Mutations in a nanobody modelled against the bacterial toxin HicA

Target, toxin HicA: MINPLTPRDIVQKLRALGFSGPYPGGNHQYMVKGSLKVRIPNPHHGQTISVGLVNKIIRQAGLTEEEWEKA

Starting nanobody (numbered sequentially, not by an antibody scheme): QVQLVESGGGLVQAGDSLRVSCAGSGFTSSIDDMGWFRQAPGKEREFVASISRGGITNYADSVRGRFTISRDNAESMMYLQMNSLKPEDTAVYYCAADDEDDYDDYPVVEWPYWGQGTQVTVSS

The predicted pose of the binder on its target:
Amino acid sequence: MINPLTPRDIVQKLRALGFSGPYPGGNHQYMVKGSLKVRIPNPHHGQTISVGLVNKIIRQAGLTEEEWEKA
Amino acid sequence: QVQLVESGGGLVQAGDSLRVSCAGSGFTSSIDDMGWFRQAPGKEREFVASISRGGITNYADSVRGRFTISRDNAESMMYLQMNSLKPEDTAVYYCAADDEDDYDDYPVVEWPYWGQGTQVTVSS
């Protein structure tokens, strides 16, 4: 089950999945694996990142829900 | 058309220094982030270093303290000074650039612009 996550939670999961970072960039922090760049969402007032956006990250990074949940 | 061209690669001995350069042209907007990546035979391409338009630098742990990235925005140049080279630094080095500002619909992208690479070989 995919739940809303904070930016910190997303960074921790991506590190566990082999991404390096986070790195400061122009408008967003980002993480890198191979040629992929994952832009870290910056929600208002420390709010969590929506399930919809978390699902986009999983799909677009080529990850499965199982890999994401275990990370 | 956006083009990136690396130069300066070569064969060096362990412990030597080498500077590789990336010349940019054809930019339709300001390039924001630029970076160096490398790929050794049989391995996945890996991040080496990056530098923002404002000069903020990032380094992979394996090169921190040995490599220095720099950028000349006026000349559209980026450089990687590689000191204390080791055989494991042997790879094709690629420069990359990102001028994308897209965000909400595409949180995950590939870096859109790449050079063709320059070979760096470090012998023992």

All structures and binding effects below were computational predictions, and none was measured.

Trial 1. Glutamate in place of Asp105, in the binder's CDR3, tended to leave predicted binding unchanged. The aspartate had formed a salt bridge with target Lys56, a helix residue. The longer glutamate lost that bridge but kept a backbone hydrogen bond to target Gln60, suggesting that the charge pair contributed little. The starting design remained the reference.

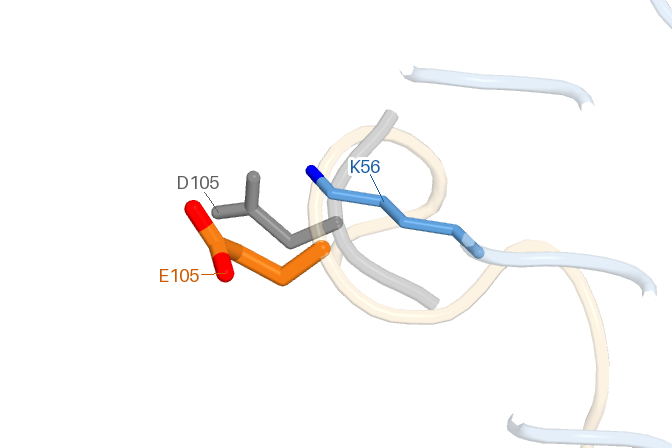
Glutamate in place of Asp105 near target Lys56, with the old side chain gray, the new one orange and target residues blue. Each close-up shows one of several predicted models, with close polar atoms joined by dashes; a bond that most other predictions lack is treated as absent in the text.

Trial 2. Carrying valine in place of Asn58 (CDR2) and histidine in place of Val108 (CDR3), the modelled complex appeared less stable than the reference. Asn58 had rested against target Tyr23 and Pro24 and hydrogen-bonded to the Pro24 backbone, which a valine side chain cannot do. Val108 had nestled among target Val38, Ile57, Gln60 and Ala61, a largely nonpolar site that may suit histidine poorly. The variant could not be placed reliably, and both mutations were dropped.

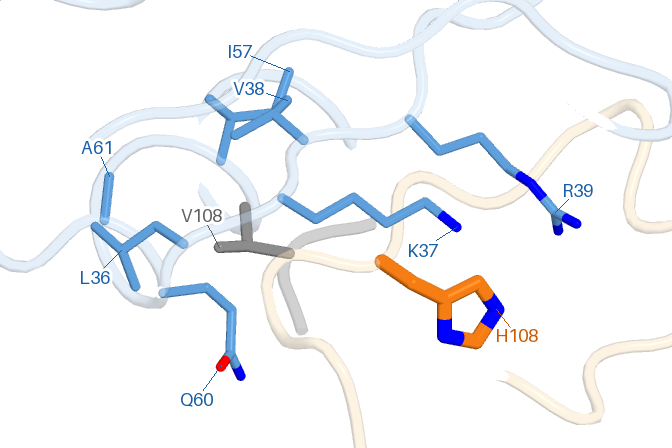
Histidine in place of Val108, with target Val38, Ile57, Gln60 and Ala61.

Trial 3. Our model suggested that threonine in place of Asp33 (CDR1), together with leucine in place of Asn58, hindered recognition of the target. Threonine lacked the charge for the salt bridge from Asp33 to target Lys37, and leucine, like valine, could not bond to the target's Pro24 backbone. Either loss could have been responsible, and no dependable arrangement emerged. Neither mutation was kept.

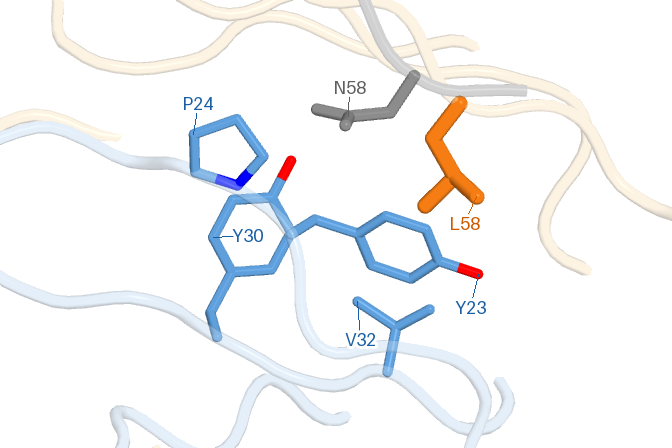
Leucine in place of Asn58, with target Tyr23, Pro24, Tyr30 and Val32.

Trial 4. When the binder carried tyrosine in place of Val109 (CDR3), its predicted affinity rose greatly. Both residues paired backbone to backbone with target Lys37 and lay against Lys37 and Arg39 on the same strand. New hydrogen bonds appeared elsewhere, from binder Asp33 to the target's Gly26 backbone and from binder Glu110 to target Ser35. The ring may have covered the long basic side chains better, although the unchanged partners at this position did not establish that. This variant became the reference.

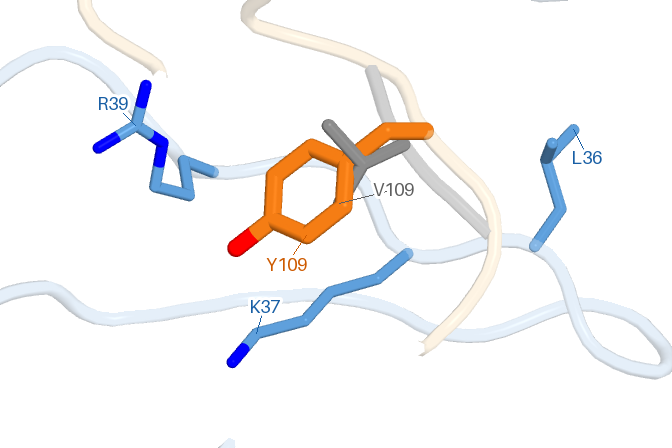
Tyrosine in place of Val109, with target Leu36, Lys37 and Arg39.

Trial 5. The variant with tyrosine in place of Trp111 (CDR3) was assessed, and the computed verdict was strongly detrimental. The tryptophan had leaned on target Tyr30 and Lys37 while its backbone bonded to that of target Ser35. With tyrosine, the complex had no trustworthy geometry. A polar hydroxyl may have been unwelcome there, but the contacts did not settle the cause. Trp111 was retained.

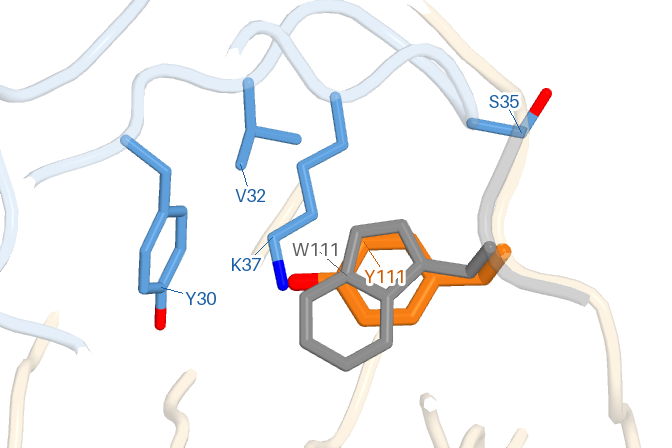
Tyrosine in place of Trp111, with target Tyr30, Val32, Ser35 and Lys37.

Trial 6. Arginine in place of Glu100 and aspartate in place of Val108, both in CDR3, tended to worsen predicted binding severely. Glu100 had touched and hydrogen-bonded to target Asn27, and its replacement reversed the charge facing a basic target. Aspartate brought a charge to a position surrounded by target Leu36, Val38, Ile57 and Ala61, where shedding water would probably be costly. The binding mode became uncertain, and the pair was discarded with the two effects unseparated.

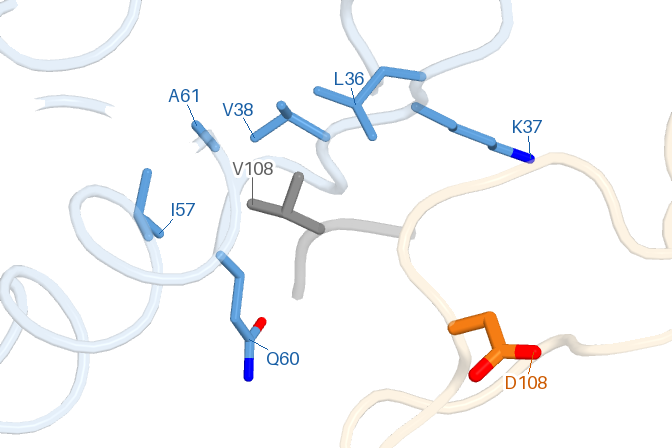
Aspartate in place of Val108, laid onto the earlier design's pose, with target Leu36, Val38, Ile57, Gln60 and Ala61.

Trial 7. Carrying arginine in place of Tyr59 (CDR2) and asparagine in place of Pro107 (CDR3), the modelled complex appeared far more stable than the reference. Position 59 only grazed target Tyr23 before and after. Pro107 had sat against the target helix at Leu53, Lys56, Ile57 and Gln60, whereas Asn107 lay along target Arg39 and preserved the backbone pairing with it. Binder Asp101 gained a salt bridge to Arg39 and a backbone hydrogen bond to target Asn27, and binder Asp104 bonded to the target's Asn42 backbone. Binder Val108 lost contact with target Gln60 and Ala61. Removing the rigid proline may have let CDR3 resettle, but neither mutation was tested alone. Both entered the new reference.

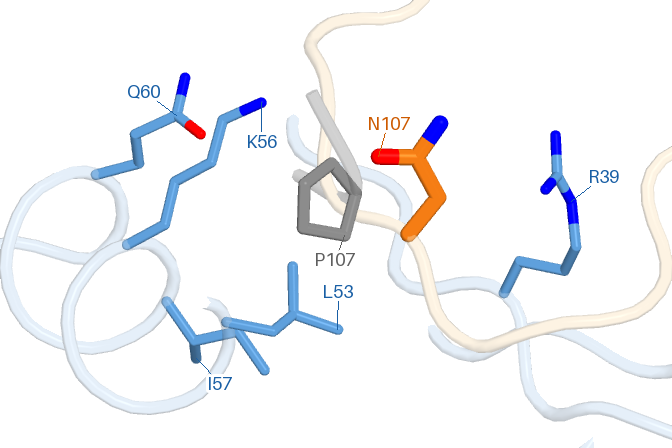
Asparagine in place of Pro107, with target Arg39, Leu53, Lys56, Ile57 and Gln60.

Trial 8. Our model suggested that isoleucine in place of Trp111 did not appreciably affect recognition of the target. Isoleucine kept the backbone bond to target Ser35 and rested against Ser35 and Lys37. It no longer reached target Tyr30, which gained a hydrogen bond from binder Asn58, while other bonds, including that from binder Asp33 to target Gly26, lapsed. A smaller nonpolar side chain thus seemed sufficient in this background. The reference kept its tryptophan.

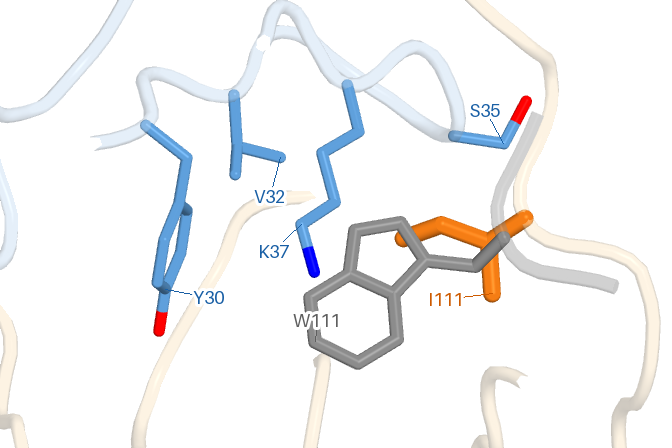
Isoleucine in place of Trp111, with target Tyr30, Val32, Ser35 and Lys37.

Trial 9. When the binder carried threonine in place of Tyr103 (CDR3), its predicted affinity held steady. The tyrosine had only brushed target His28 and Arg39, so its ring probably contributed little. Threonine made a backbone hydrogen bond to His28 without evident benefit and was not adopted.

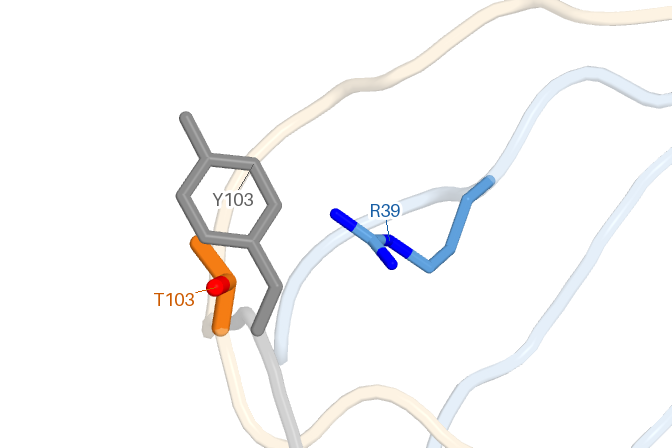
Threonine in place of Tyr103, with target Arg39.

Trial 10. For glutamate in place of both Asp98 (CDR3) and Trp111, the computed verdict was strongly detrimental. Asp98 had formed a salt bridge with target Lys37, and a longer acid may have been misaligned for it. At position 111, a charge replaced the broad surface that had covered target Tyr30 and Lys37. No reliable structure distinguished these explanations, and the reference stood.

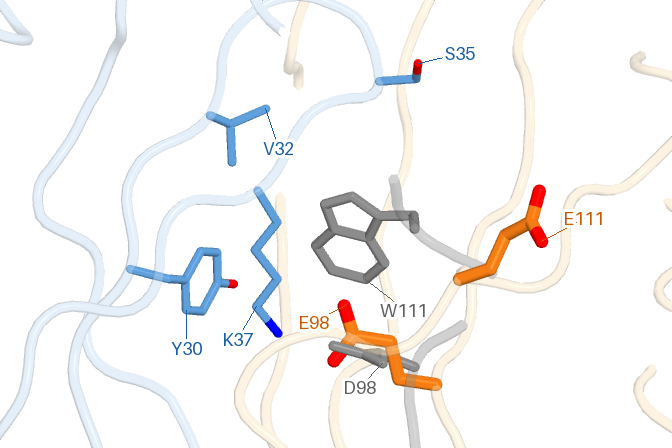
Glutamate in place of both Trp111 and Asp98, laid onto the earlier design's pose, with target Tyr30, Val32, Ser35 and Lys37.

Trial 11. Glutamate in place of Asp33 and phenylalanine in place of Asp102 (CDR3) tended to worsen predicted binding greatly. Asp33 had engaged target Lys37 and the Gly26 backbone, but glutamate gave up both to touch and hydrogen-bond to target Tyr30. Asp102 had been in marginal contact with target Asn27, and phenylalanine found no lasting partner. Binder Asp101 also lost its links to target Asn27 and Arg39. The longer acid may have overshot its site, though the phenylalanine could have shared the blame. Both were dropped.

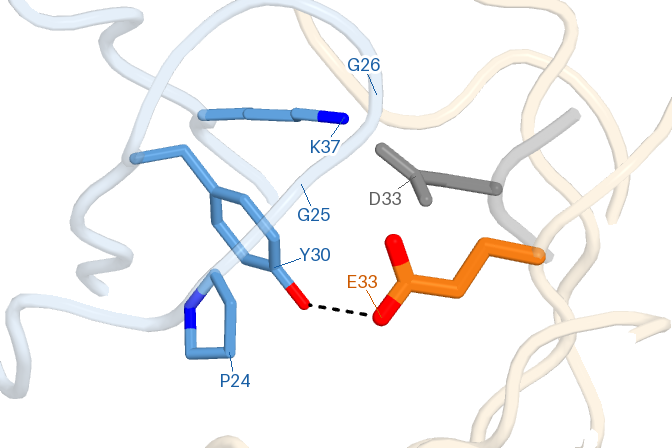
Glutamate in place of Asp33, with target Pro24, Gly26, Tyr30 and Lys37.

Trial 12. Carrying serine in place of Asp98 and glycine in place of Asp101, the modelled complex appeared far less stable than the reference. These CDR3 mutations removed the charges that had paired with target Lys37 and Arg39, respectively, and glycine may also have loosened the loop. The binder's placement became doubtful, consistent with a need for at least one of the aspartates. Both aspartates were retained.

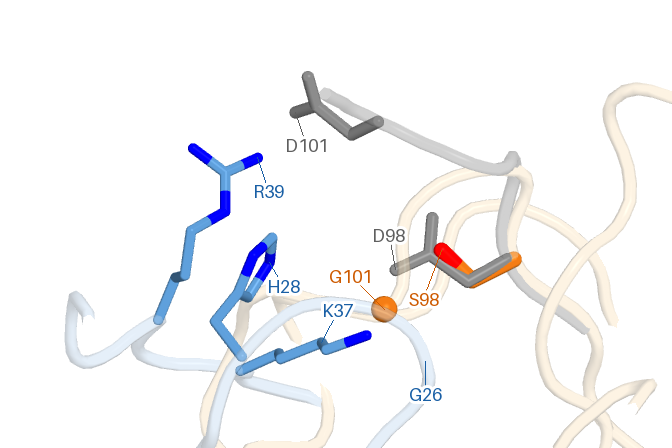
Glycine in place of Asp101 and serine in place of Asp98, laid onto the earlier design's pose, with target Gly26, His28, Lys37 and Arg39.

Trial 13. Our model suggested that arginine in place of Val108 severely hindered recognition of the target. The valine had fitted between target Leu36 and Val38 and the helix residues Leu53, Lys56 and Ile57. Arginine abandoned that site and, although its backbone bonded to target Arg39, brought a like charge close to that residue. Binder Asp104 lost its bonds to target Asn42 and Gln47. This single mutation supported a preference for a compact nonpolar side chain, in keeping with the histidine and aspartate variants. Val108 stayed.

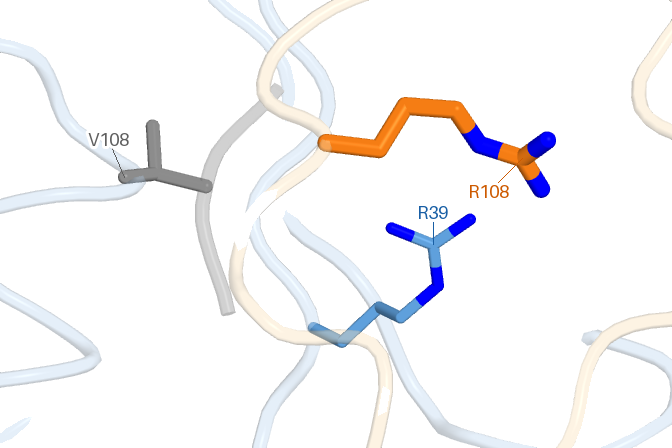
Arginine in place of Val108, with the old binder laid onto the new pose and target Arg39 shown.

Trial 14. When the binder carried aspartate in place of Trp111, its predicted affinity fell sharply. The short acid offered little nonpolar surface to replace the tryptophan's contacts with target Tyr30 and Lys37, and no credible arrangement was obtained. Given the tolerance of isoleucine, polarity seemed a likelier cause than reduced size alone. The mutation was discarded.

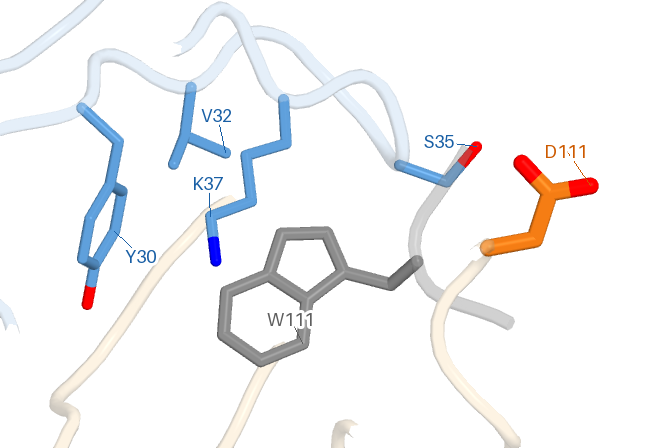
Aspartate in place of Trp111, laid onto the earlier design's pose, with target Tyr30, Val32, Ser35 and Lys37.

Trial 15. For serine in place of Asp32 (CDR1), the computed verdict was strongly detrimental. The aspartate had merely skimmed target Gly26 and Asn27, and serine made no persistent contact, so local contacts did not explain the size of the effect. Farther away, binder Asp101 lost its bond to target Asn27, and binder Asp104 its bonds to target Asn42 and Gln47. Asp32 may have helped indirectly through charge or loop shape, and it was kept.

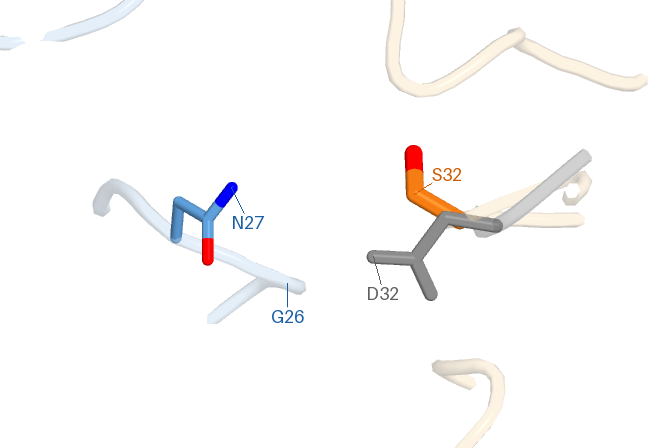
Serine in place of Asp32, with target Gly26 and Asn27.

Trial 16. Leucine in place of Asp104 (CDR3) and methionine in place of Trp111 tended to worsen predicted binding greatly. Asp104 had lain against target Pro41 and hydrogen-bonded to His45, Gln47 and the Asn42 backbone. Leucine could not supply the side-chain bonds in that network. Since position 111 had accepted another nonpolar residue, leucine was the likelier cause, but this was untested and the structure was unreliable. Neither mutation was carried forward.

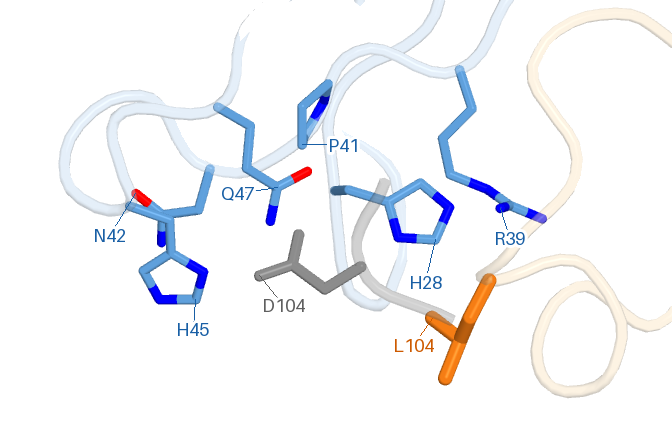
Leucine in place of Asp104, laid onto the earlier design's pose, with target Pro41, Asn42, His45 and Gln47.

Trial 17. Carrying phenylalanine in place of Tyr103 and leucine in place of Tyr106, both in CDR3, the modelled complex appeared less stable than the reference. Phe103 made the same backbone bond to target His28 as threonine had. Tyr106 had occupied a site formed by target Ile10, Ile40, Pro41, Gln47, Thr48, Ile49 and Leu53. Leucine retained Pro41, Ile49 and Leu53 and reached Ile57, but lost the rest. Incomplete filling of this site was a plausible cause, although it was not isolated. The reference was unchanged.

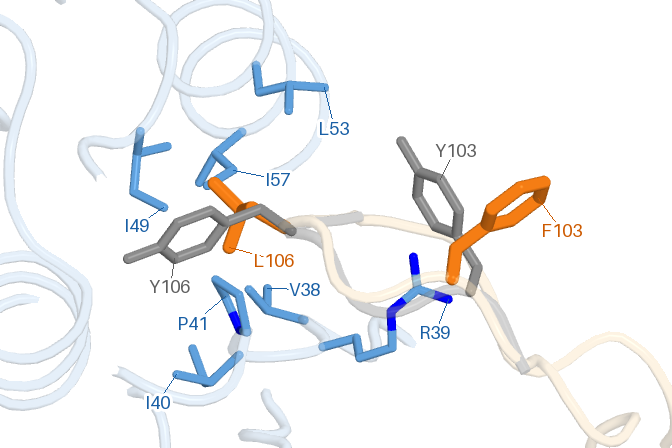
Leucine in place of Tyr106 and phenylalanine in place of Tyr103, with target Val38, Ile40, Pro41, Ile49, Leu53 and Ile57.

The best design came from trial 7 and carried arginine in place of Tyr59, asparagine in place of Pro107 and tyrosine in place of Val109. It was predicted to bind far better than the starting nanobody, with a confidently modelled interface.

Final nanobody: QVQLVESGGGLVQAGDSLRVSCAGSGFTSSIDDMGWFRQAPGKEREFVASISRGGITNRADSVRGRFTISRDNAESMMYLQMNSLKPEDTAVYYCAADDEDDYDDYNVYEWPYWGQGTQVTVSS

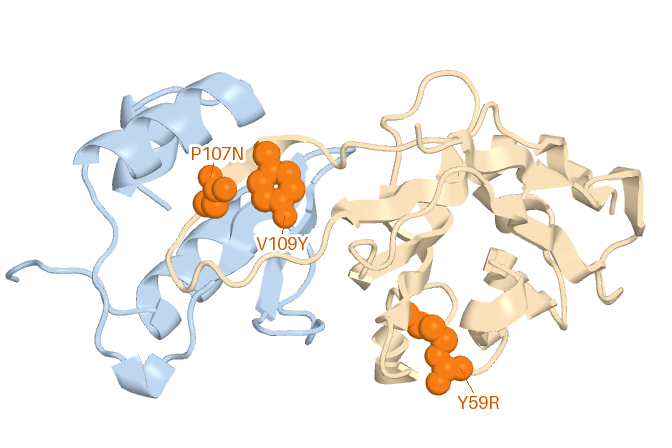
The whole final complex, with the target pale blue, the binder pale orange and side chains that differ from the start as orange spheres.

Overall, the predictions favored a CDR3 that paired its backbone with target Ser35, Lys37 and Arg39 through binder positions 111, 109 and 107. Tyrosine was preferred to valine at 109, and Asn107 was favored in combination with Arg59. Nonpolar target surfaces appeared to want a large aromatic residue at binder position 106, a compact hydrophobic one at 108, and tryptophan or isoleucine at 111. The favored polar contacts came from binder aspartates, with 33 and 98 facing target Lys37, 101 facing Arg39 and 104 facing Asn42 and His45, and from binder Asn58 at the target's Pro24 backbone. Much of this evidence came from paired mutations and was correspondingly tentative. Binder position 103 tolerated threonine, as 105 tolerated glutamate in the starting design. The predictions argued against charge at 108, an acid or tyrosine at 111, serine at 32, and removing or lengthening the aspartates that met target Lys37 and Arg39.